Antibody variants against a DUF3572 domain-containing protein

The target was a DUF3572 domain-containing protein from Hyphomicrobiales.

Target sequence: MRSSKPLSTQQAAREVSLGALSYLAVDPERIGPFLAESGLSPADLRGAIGSSAFHVALLDYMINRQDLLVAYADEAEIEPGHVVAAREILAHADIGEE

Starting antibody Fv, with heavy and light chains each numbered sequentially: VH: QVQLQESGPGLVKPSETLSLTCTVSGFKVSKHDRHWVRQAPGKGLEWLGVIKKDGSTYYNTPFTSRLTISVDTSKNQFSLKLSSVTAADTAVYYCARESVAYFDHWGQGTLVTVSS VL: EIVLTQSPDFQSVTPKEKVTITCRASQVSNYLWHWYQQKPDQSPKLLIKHDPYPESGIPSRFSGSGSGTDFTLTINSLEAEDAATYYCQQSGRNTVTFGQGTKLEIK

The predicted pose of the binder on its target:
Amino acid sequence: MRSSKPLSTQQAAREVSLGALSYLAVDPERIGPFLAESGLSPADLRGAIGSSAFHVALLDYMINRQDLLVAYADEAEIEPGHVVAAREILAHADIGEE
Amino acid sequence: QVQLQESGPGLVKPSETLSLTCTVSGFKVSKHDRHWVRQAPGKGLEWLGVIKKDGSTYYNTPFTSRLTISVDTSKNQFSLKLSSVTAADTAVYYCARESVAYFDHWGQGTLVTVSS
Amino acid sequence: EIVLTQSPDFQSVTPKEKVTITCRASQVSNYLWHWYQQKPDQSPKLLIKHDPYPESGIPSRFSGSGSGTDFTLTINSLEAEDAATYYCQQSGRNTVTFGQGTKLEIK
């Protein structure tokens, strides 16, 4: 069943991003190009996970690669638009304080 | 509600083939990678293998010659066959659904005893 | 081939103590760690997926952290219901590896 609920929280957005990271990480052919483009080593990855900026960059990478975006969304049983929404939610966390 | 349920004979004779079926509900069996995991009494979890969404199969090294995992999408089921069993194959067998590198749902497990 | 080695194999613990379980991978990888809890005669239950965040519905006393080849499951202020066996897990493209398990008992 594909989720149709709107994405509405920072935690939910972070979970979408971590799922995307795991989807890349399980396959050297998926994760390698991301690490190369971002300039990160495998060891750097764990330190970056706590950063909203990292998650925005990761989701931007996914969004700019439609085949990858669609494949991840299908496996995670979410709409591809939820990945875009997650990116926007995480990007706004860097801007605003409540 | 996502559910997985193992079924099959609880007793198998040595040298015969252990055969189990996992019946799933709440999702289409073809939409997730599907795994078998077992646990010998008092022991840890042992991954057996996977049938991936595209139908390809990968088995843990000790089982490559004896294990077959298959799927029947019309019945929303996937199955395990383990040939040439011995007492060492006595275990609780679990089917499990993968969601992006982790198992989000497990069957309740079924004990299979290999004994004369 | 990555092997996951947990430490300790067994620990007898007192309620309200902080408990730490370590899972060590035999080599560096990009794989994220996942943790499961298994109570006697039950199926494993997902505790933590994708490193540090607990699964929905998991008490906040459970947390994960990791660096390099080591990942740690921490239970802050242990409760009696936490007596169980704990497994770490990683997945590669076509493989799955579990740690050997850590059994916690309440004194």
């Amino acid at each position: 069943m594909r989720s149709s609920k709107p994405l509405s929280t920072q935690q939910a957005a972070r979970e979408v991003s971590l799922g995307a990271l795991s989807y890349l990480a399980v396959d050297p052919e998926r994760i390698g190009p991301f690490l190369a483009e971002s300039g990160l080593s495998p060891a750097d990855l764990r330190g970056a996970i706590g950063s909203s900026a990292f998650h925005v960059a990761l989701l931007d990478y996914m969004i700019n690669r439609q085949d990858l975006l669609v494949a991840y969304a299908d496996e995670a049983e979410i709409e591809p638009g939820h990945v875009v929404a997650a990116r926007e939610i995480l990007a706004h966390a860097d801007i605003g304080e409540e | 509600q996502v559910q997985l349920q193992e079924s099959g004979p609880g007793l198998v004779k040595p040298s015969e083939t252990l055969s189990l079926t996992c019946t799933v509900s709440g999702f289409k069996v073809s939409k997730h990678d599907r795994h078998w995991v077992r646990q010998a009494p008092g022991k840890g979890l042992e991954w057996l293998g996977v049938i991936k969404k595209d139908g390809s199969t990968y088995y843990n090294t000790p089982f490559t010659s004896r294990l077959t995992i298959s799927v029947d999408t019309s019945k929303n089921q996937f199955s395990l066959k383990l040939s040439s069993v011995t007492a060492a194959d006595t275990a609780v067998y679990y089917c499990a659904r993968e969601s992006v590198a982790y198992f989000d749902h497990w069957g309740q497990g079924t004990l299979v005893t290999v004994s004369s | 081939e990555i092997v996951l080695t947990q430490s300790p194999d067994f620990q007898s613990v007192t309620p309200k103590e902080k408990v730490t379980i370590t899972c060590r991978a035999s080599q560096v990888s990009n794989y994220l760690w996942h943790w499961y809890q298994q109570k006697p005669d039950q199926s494993p239950k997902l505790l933590i997926k994708h490193d540090p965040y607990p699964e929905s519905g998991i008490p906040s006393r459970f947390s994960g952290s990791g660096s390099g080849t080591d990942f740690t499951l921490t239970i802050n202020s242990l409760e009696a219901e936490d007596a169980a066996t704990y497994y770490c897990q990683q997945s590669g493209r076509n493989t799955v590896t579990f740690g050997q398990g850590t059994k916690l008992e309440i004194k």

All structures and effects on binding described here were predicted by computation, not measured.

The first candidate, with proline in place of heavy Gly26 and glycine in place of heavy Arg97, ranked level with the starting design, which remained the parent. Heavy position 26 made no steady target contact in either form, and the arginine had only grazed target Glu77, so little was given up directly.

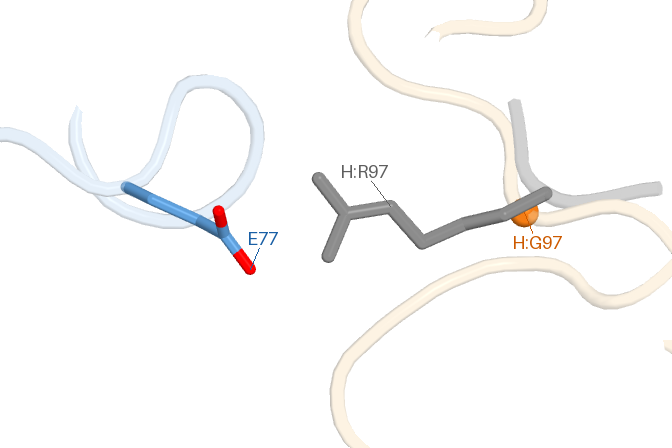
Glycine in place of heavy Arg97 near target Glu77, with the old side chain gray, the new residue orange and the target blue. Throughout, dashed lines are the polar contacts of just the one model drawn; the text follows the consensus of the predictions, so the two can differ.

Isoleucine in place of light Leu32, together with asparagine in place of light Arg93, ranked far higher and gave a new parent. Isoleucine lay against target Leu21 and Ser22, as leucine had. Asparagine kept the backbone hydrogen bond to target Val26 but exchanged the arginine's salt bridges with target Asp27 and Glu29 for contact with Pro28. Heavy Val100 also gained contact with target Tyr72. Exposed salt bridges often contribute little because water competes for the charges, which may explain why these were dispensable, although neither edit was tested alone.

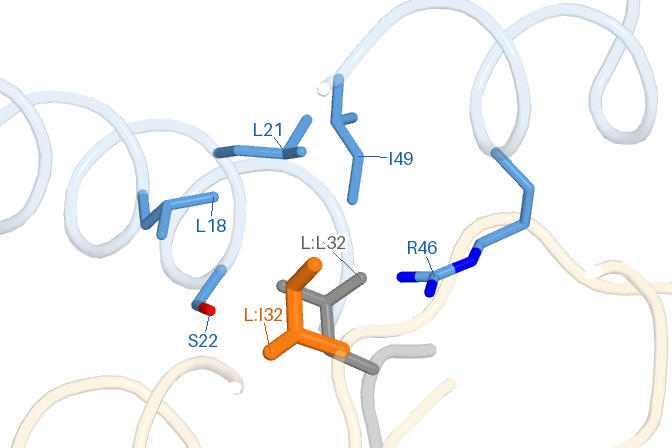
Isoleucine in place of light Leu32, with target Leu18, Leu21, Ser22, Arg46 and Ile49.

With arginine in place of heavy Lys31 and proline in place of light Asn93, the next candidate ranked lower and was set aside. Arginine preserved the salt bridge to target Asp74 and added a hydrogen bond to its backbone. Proline rested against target Val26, Asp27 and Pro28, but the backbone hydrogen bond to Val26 disappeared. Proline has no amide hydrogen to donate, making it a plausible, though unisolated, cause.

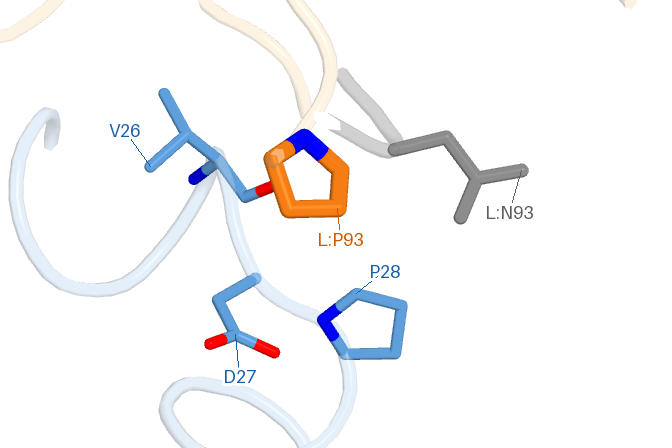
Proline in place of light Asn93 by target Val26, Asp27 and Pro28, with the old binder overlaid on the new pose.

Threonine in place of heavy Ala101 ranked lower and was not kept. Alanine had sat against target Ser22, whereas threonine merely brushed target Ile63 in a different binding pose. The site probably lacked room for a branched side chain.

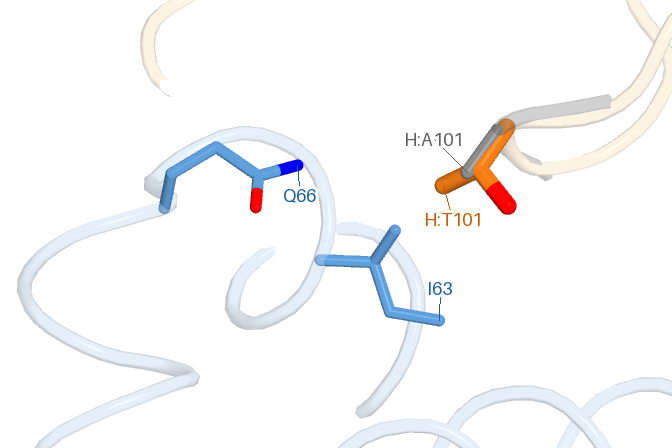
Threonine in place of heavy Ala101 by target Ile63 and Gln66, with the old binder overlaid on the new pose.

The candidate with isoleucine in place of light Tyr53 ranked higher and became the parent. Tyrosine had spanned target Gln11, Glu15 and Leu18, while isoleucine retained Glu15 and Leu18. A compact aliphatic group may have fitted this helical surface better than a broad ring, even with its shorter reach.

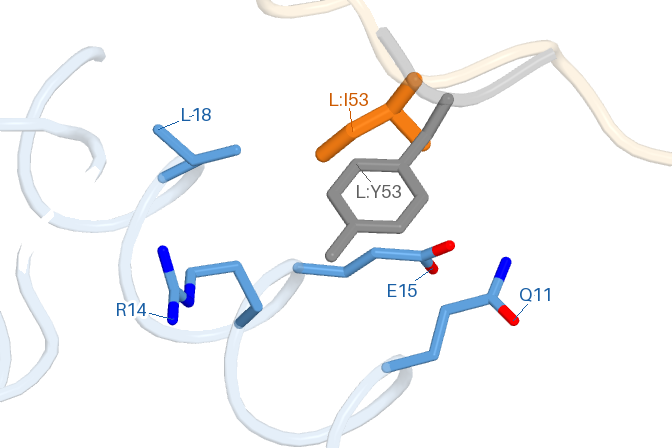
Isoleucine in place of light Tyr53, with target Gln11, Arg14, Glu15 and Leu18.

Asparagine in place of heavy Val100 ranked far lower, and the parent stood. Valine had nestled among target Gly19, Ser22, Tyr23, Tyr72, Glu75 and Ala76. Asparagine formed hydrogen bonds to the backbone of Gly19 and Tyr23, but its packing shrank to Tyr23 and Glu75. The new bonds apparently could not repay the lost nonpolar contact and the cost of stripping water from an amide.

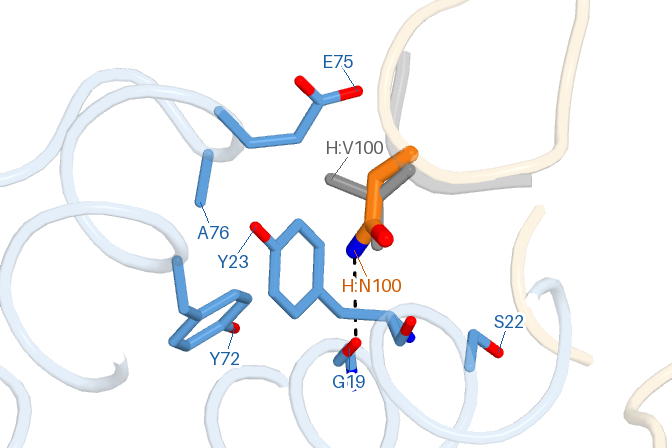
Asparagine in place of heavy Val100, among target Gly19, Ser22, Tyr23, Tyr72, Glu75 and Ala76.

Valine in place of light Ile53 left the ranking essentially unchanged, so isoleucine stayed. The shorter side chain still met target Glu15 but no longer reached Leu18, suggesting that contact with Leu18 was not essential from this position.

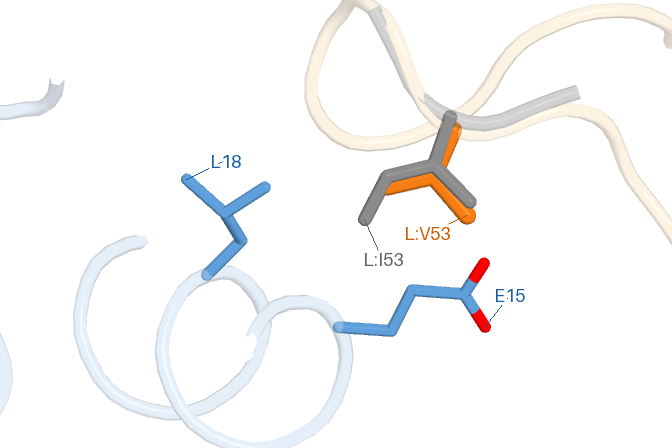
Valine in place of light Ile53, with target Glu15 and Leu18.

A candidate combining asparagine in place of light Tyr31 with tyrosine in place of light Asn93 ranked far lower and was dropped. At light position 31, a backbone hydrogen bond to target Arg46 gave way to simple packing. The new tyrosine lay against target Asp27 and Pro28, but both it and light Asn94 lacked the parent's backbone hydrogen bonds to target Val26. The bulky ring may have disturbed that pairing, though the accompanying edit could also have mattered.

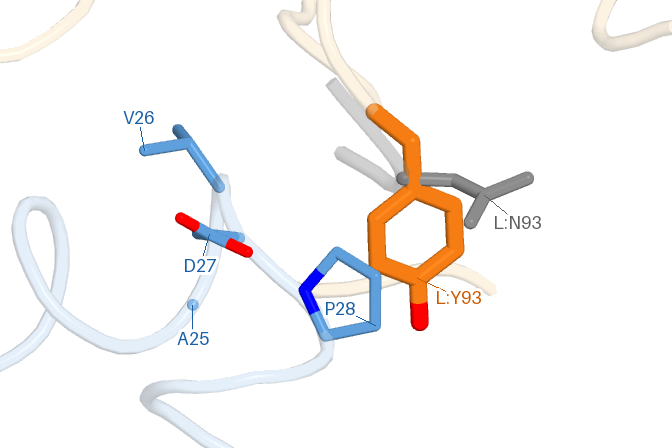
Tyrosine in place of light Asn93, with target Ala25, Val26, Asp27 and Pro28.

Histidine in place of heavy Ser99 ranked higher and was carried forward. Serine had scarcely reached target Glu75, whereas histidine settled against target Ala76 and Glu77, where a helix gives way to a loop. Covering this surface seemingly outweighed the loss of the backbone hydrogen bond from light Tyr31 to target Arg46.

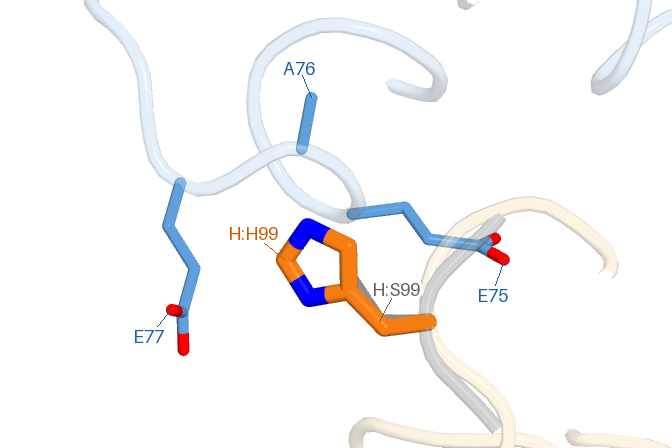
Histidine in place of heavy Ser99, with target Glu75, Ala76 and Glu77.

With tyrosine in place of light Asn94, the design ranked lower, and asparagine was retained. Tyrosine preserved the backbone bond to target Val26 and the contact with Asp27, adding a hydrogen bond to Asp27 and contact with Pro28. Elsewhere, however, heavy Val100 lost its backbone bond to target Glu75, and light His50 its packing against target Ser22. The local gains may have come at the expense of the wider fit.

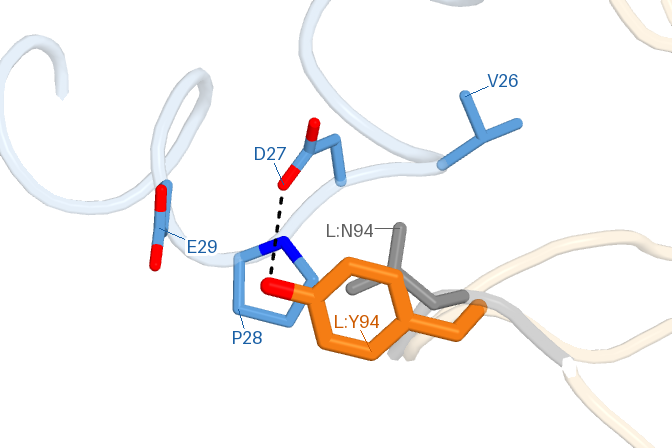
Tyrosine in place of light Asn94, with target Val26, Asp27, Pro28 and Glu29.

Arginine in place of heavy His32 and leucine in place of light Ile32 together ranked higher, and both passed into the parent. Histidine had only skimmed target Glu75 and Glu77. Arginine lay along Glu75, hydrogen-bonded to its backbone and formed a salt bridge with Glu77. The restored leucine contacted target Leu18 and Leu21 instead of Leu21 and Ser22. A long cationic side chain plausibly suited the acidic patch, but the gain belonged to the pair of edits.

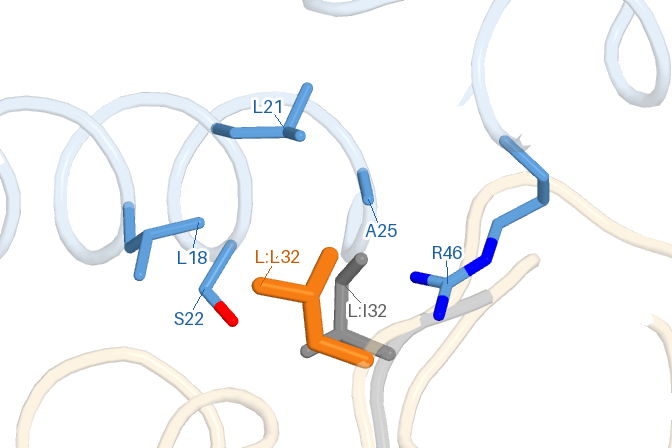
Leucine in place of light Ile32, with target Leu18, Leu21, Ser22, Ala25 and Arg46.

The candidate with tryptophan in place of both light Tyr31 and light Ser91 ranked lower and was discarded. Like the tyrosine, light Trp31 made only glancing contacts, including one with target Arg46, while light Trp91 pressed more firmly on target Val26 than serine had. Meanwhile heavy Arg97 lost a salt bridge to target Glu77, and heavy Val100 its backbone bond to target Glu75. Accommodating the large rings may have shifted the heavy chain's contacts.

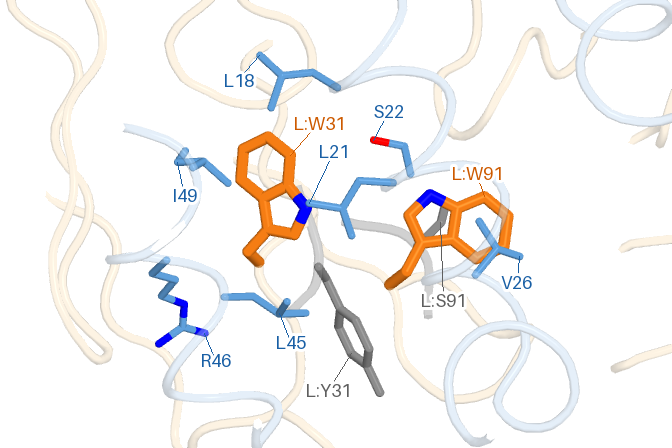
Tryptophan in place of light Tyr31 and light Ser91, with target Leu18, Leu21, Ser22, Val26, Leu45, Arg46 and Ile49.

Leucine in place of light Tyr31 ranked below the parent and went no further. It met target Ala25 more closely than tyrosine had, but heavy Ala101 lost contact with target Ser22, and light Pro52 with target Leu18. The tyrosine's own faint contacts did not explain why it was preferred.

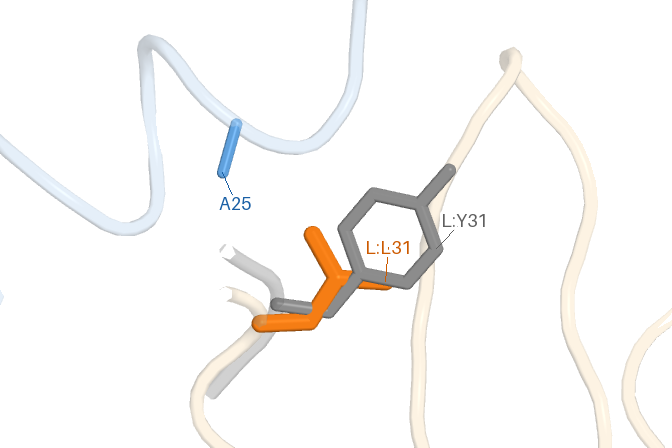
Leucine in place of light Tyr31, with target Ala25.

Alanine in place of heavy His99, combined with asparagine in place of heavy Val100, ranked far lower, leaving the parent unchanged. Alanine gave up the histidine's contacts with target Ala76 and Glu77, and asparagine again traded broad packing for hydrogen bonds to the target backbone. That asparagine had already caused a large fall alone, so the alanine's share was uncertain.

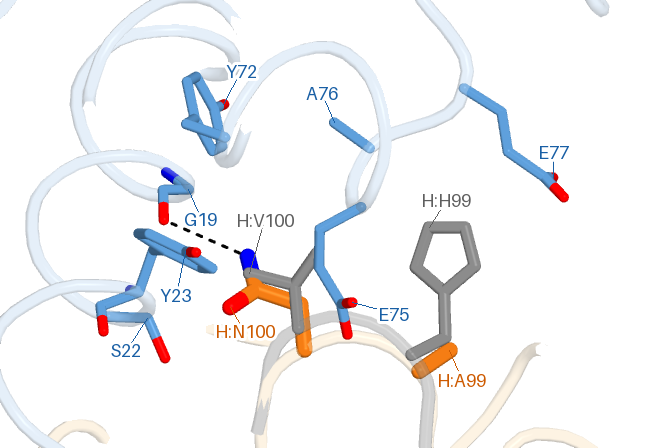
Alanine in place of heavy His99 and asparagine in place of heavy Val100, with target Gly19, Ser22, Tyr23, Tyr72 and Glu75 through Glu77.

Lysine in place of heavy Glu98 and tyrosine in place of light His50 ranked about even with the parent and were not adopted. Lysine removed a negative charge close to target Glu75 but hardly touched that residue, and heavy Lys53 lost its salt bridge to it. Tyrosine extended the histidine's contacts with target Leu18, Gly19 and Ser22 to Glu15, while losing the hydrogen bond to Ser22. Gains and losses may have cancelled.

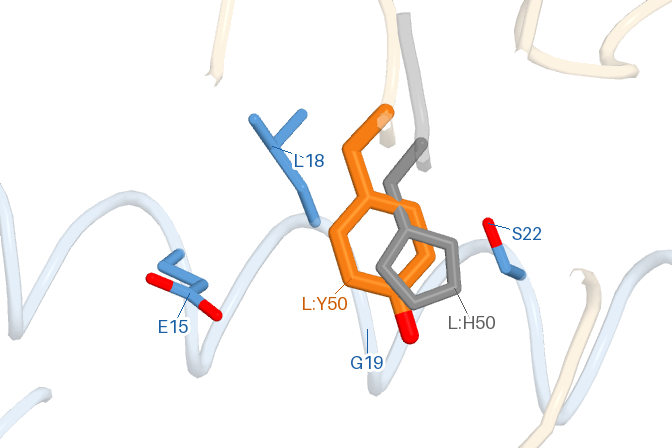
Tyrosine in place of light His50, with target Glu15, Leu18, Gly19 and Ser22.

With asparagine in place of light Gly92 and aspartate in place of light Asn93, the candidate ranked lower and was not retained. Light position 92 still only grazed target Ala25 and Val26, and aspartate kept the backbone bond to Val26 and the contact with Pro28. These unchanged contacts did not explain the decline. Possible causes included a new negative charge near target Asp27, the loss of glycine's flexibility, and reduced light-chain packing against target Leu18 and Leu21.

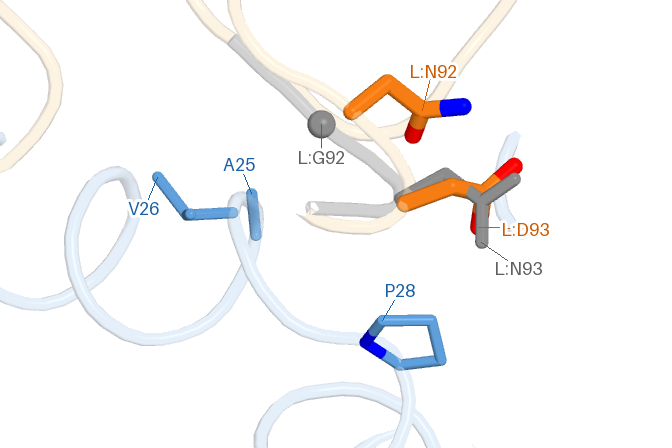
Asparagine in place of light Gly92 and aspartate in place of light Asn93, with target Ala25, Val26 and Pro28.

The best design overall carried arginine in place of heavy His32, histidine in place of heavy Ser99, isoleucine in place of light Tyr53 and asparagine in place of light Arg93, with light position 32 back at leucine. It ranked far higher than the start, and its interface was predicted with confidence.

Final sequence: VH: QVQLQESGPGLVKPSETLSLTCTVSGFKVSKRDRHWVRQAPGKGLEWLGVIKKDGSTYYNTPFTSRLTISVDTSKNQFSLKLSSVTAADTAVYYCAREHVAYFDHWGQGTLVTVSS VL: EIVLTQSPDFQSVTPKEKVTITCRASQVSNYLWHWYQQKPDQSPKLLIKHDPIPESGIPSRFSGSGSGTDFTLTINSLEAEDAATYYCQQSGNNTVTFGQGTKLEIK

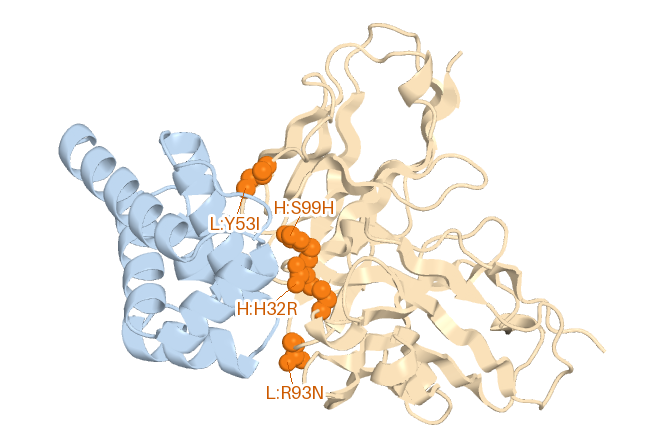
The final complex, with the target pale blue, the binder pale orange and side chains that differ from the start as orange spheres.

Taken together, the predictions favored a compact nonpolar side chain, valine, at heavy position 100, between the target helices bearing Tyr23 and Tyr72. Beside it they preferred a small alanine at heavy 101 and a histidine at heavy 99 that reached target Ala76 and Glu77. In the best design, heavy Arg32, Lys53 and Arg97 supplied positive charge to the target's Glu75 and Glu77 patch, although a candidate with another lysine nearby brought no net gain.

On the light chain, the predictions favored isoleucine or valine at position 53, with Leu32 and His50 along the target helix around Leu18 and Asp51 paired with target Arg46. They also favored asparagines at light 93 and 94, whose backbones bonded to target Val26, and retention of light Tyr31. The edits to avoid were a polar amide at heavy 100, threonine at heavy 101, leucine at light 31 and tyrosine at light 94. Less certainly, because they came only in paired edits, the predictions also disfavored proline, tyrosine or aspartate at light 93 and tryptophans at light 31 and 91.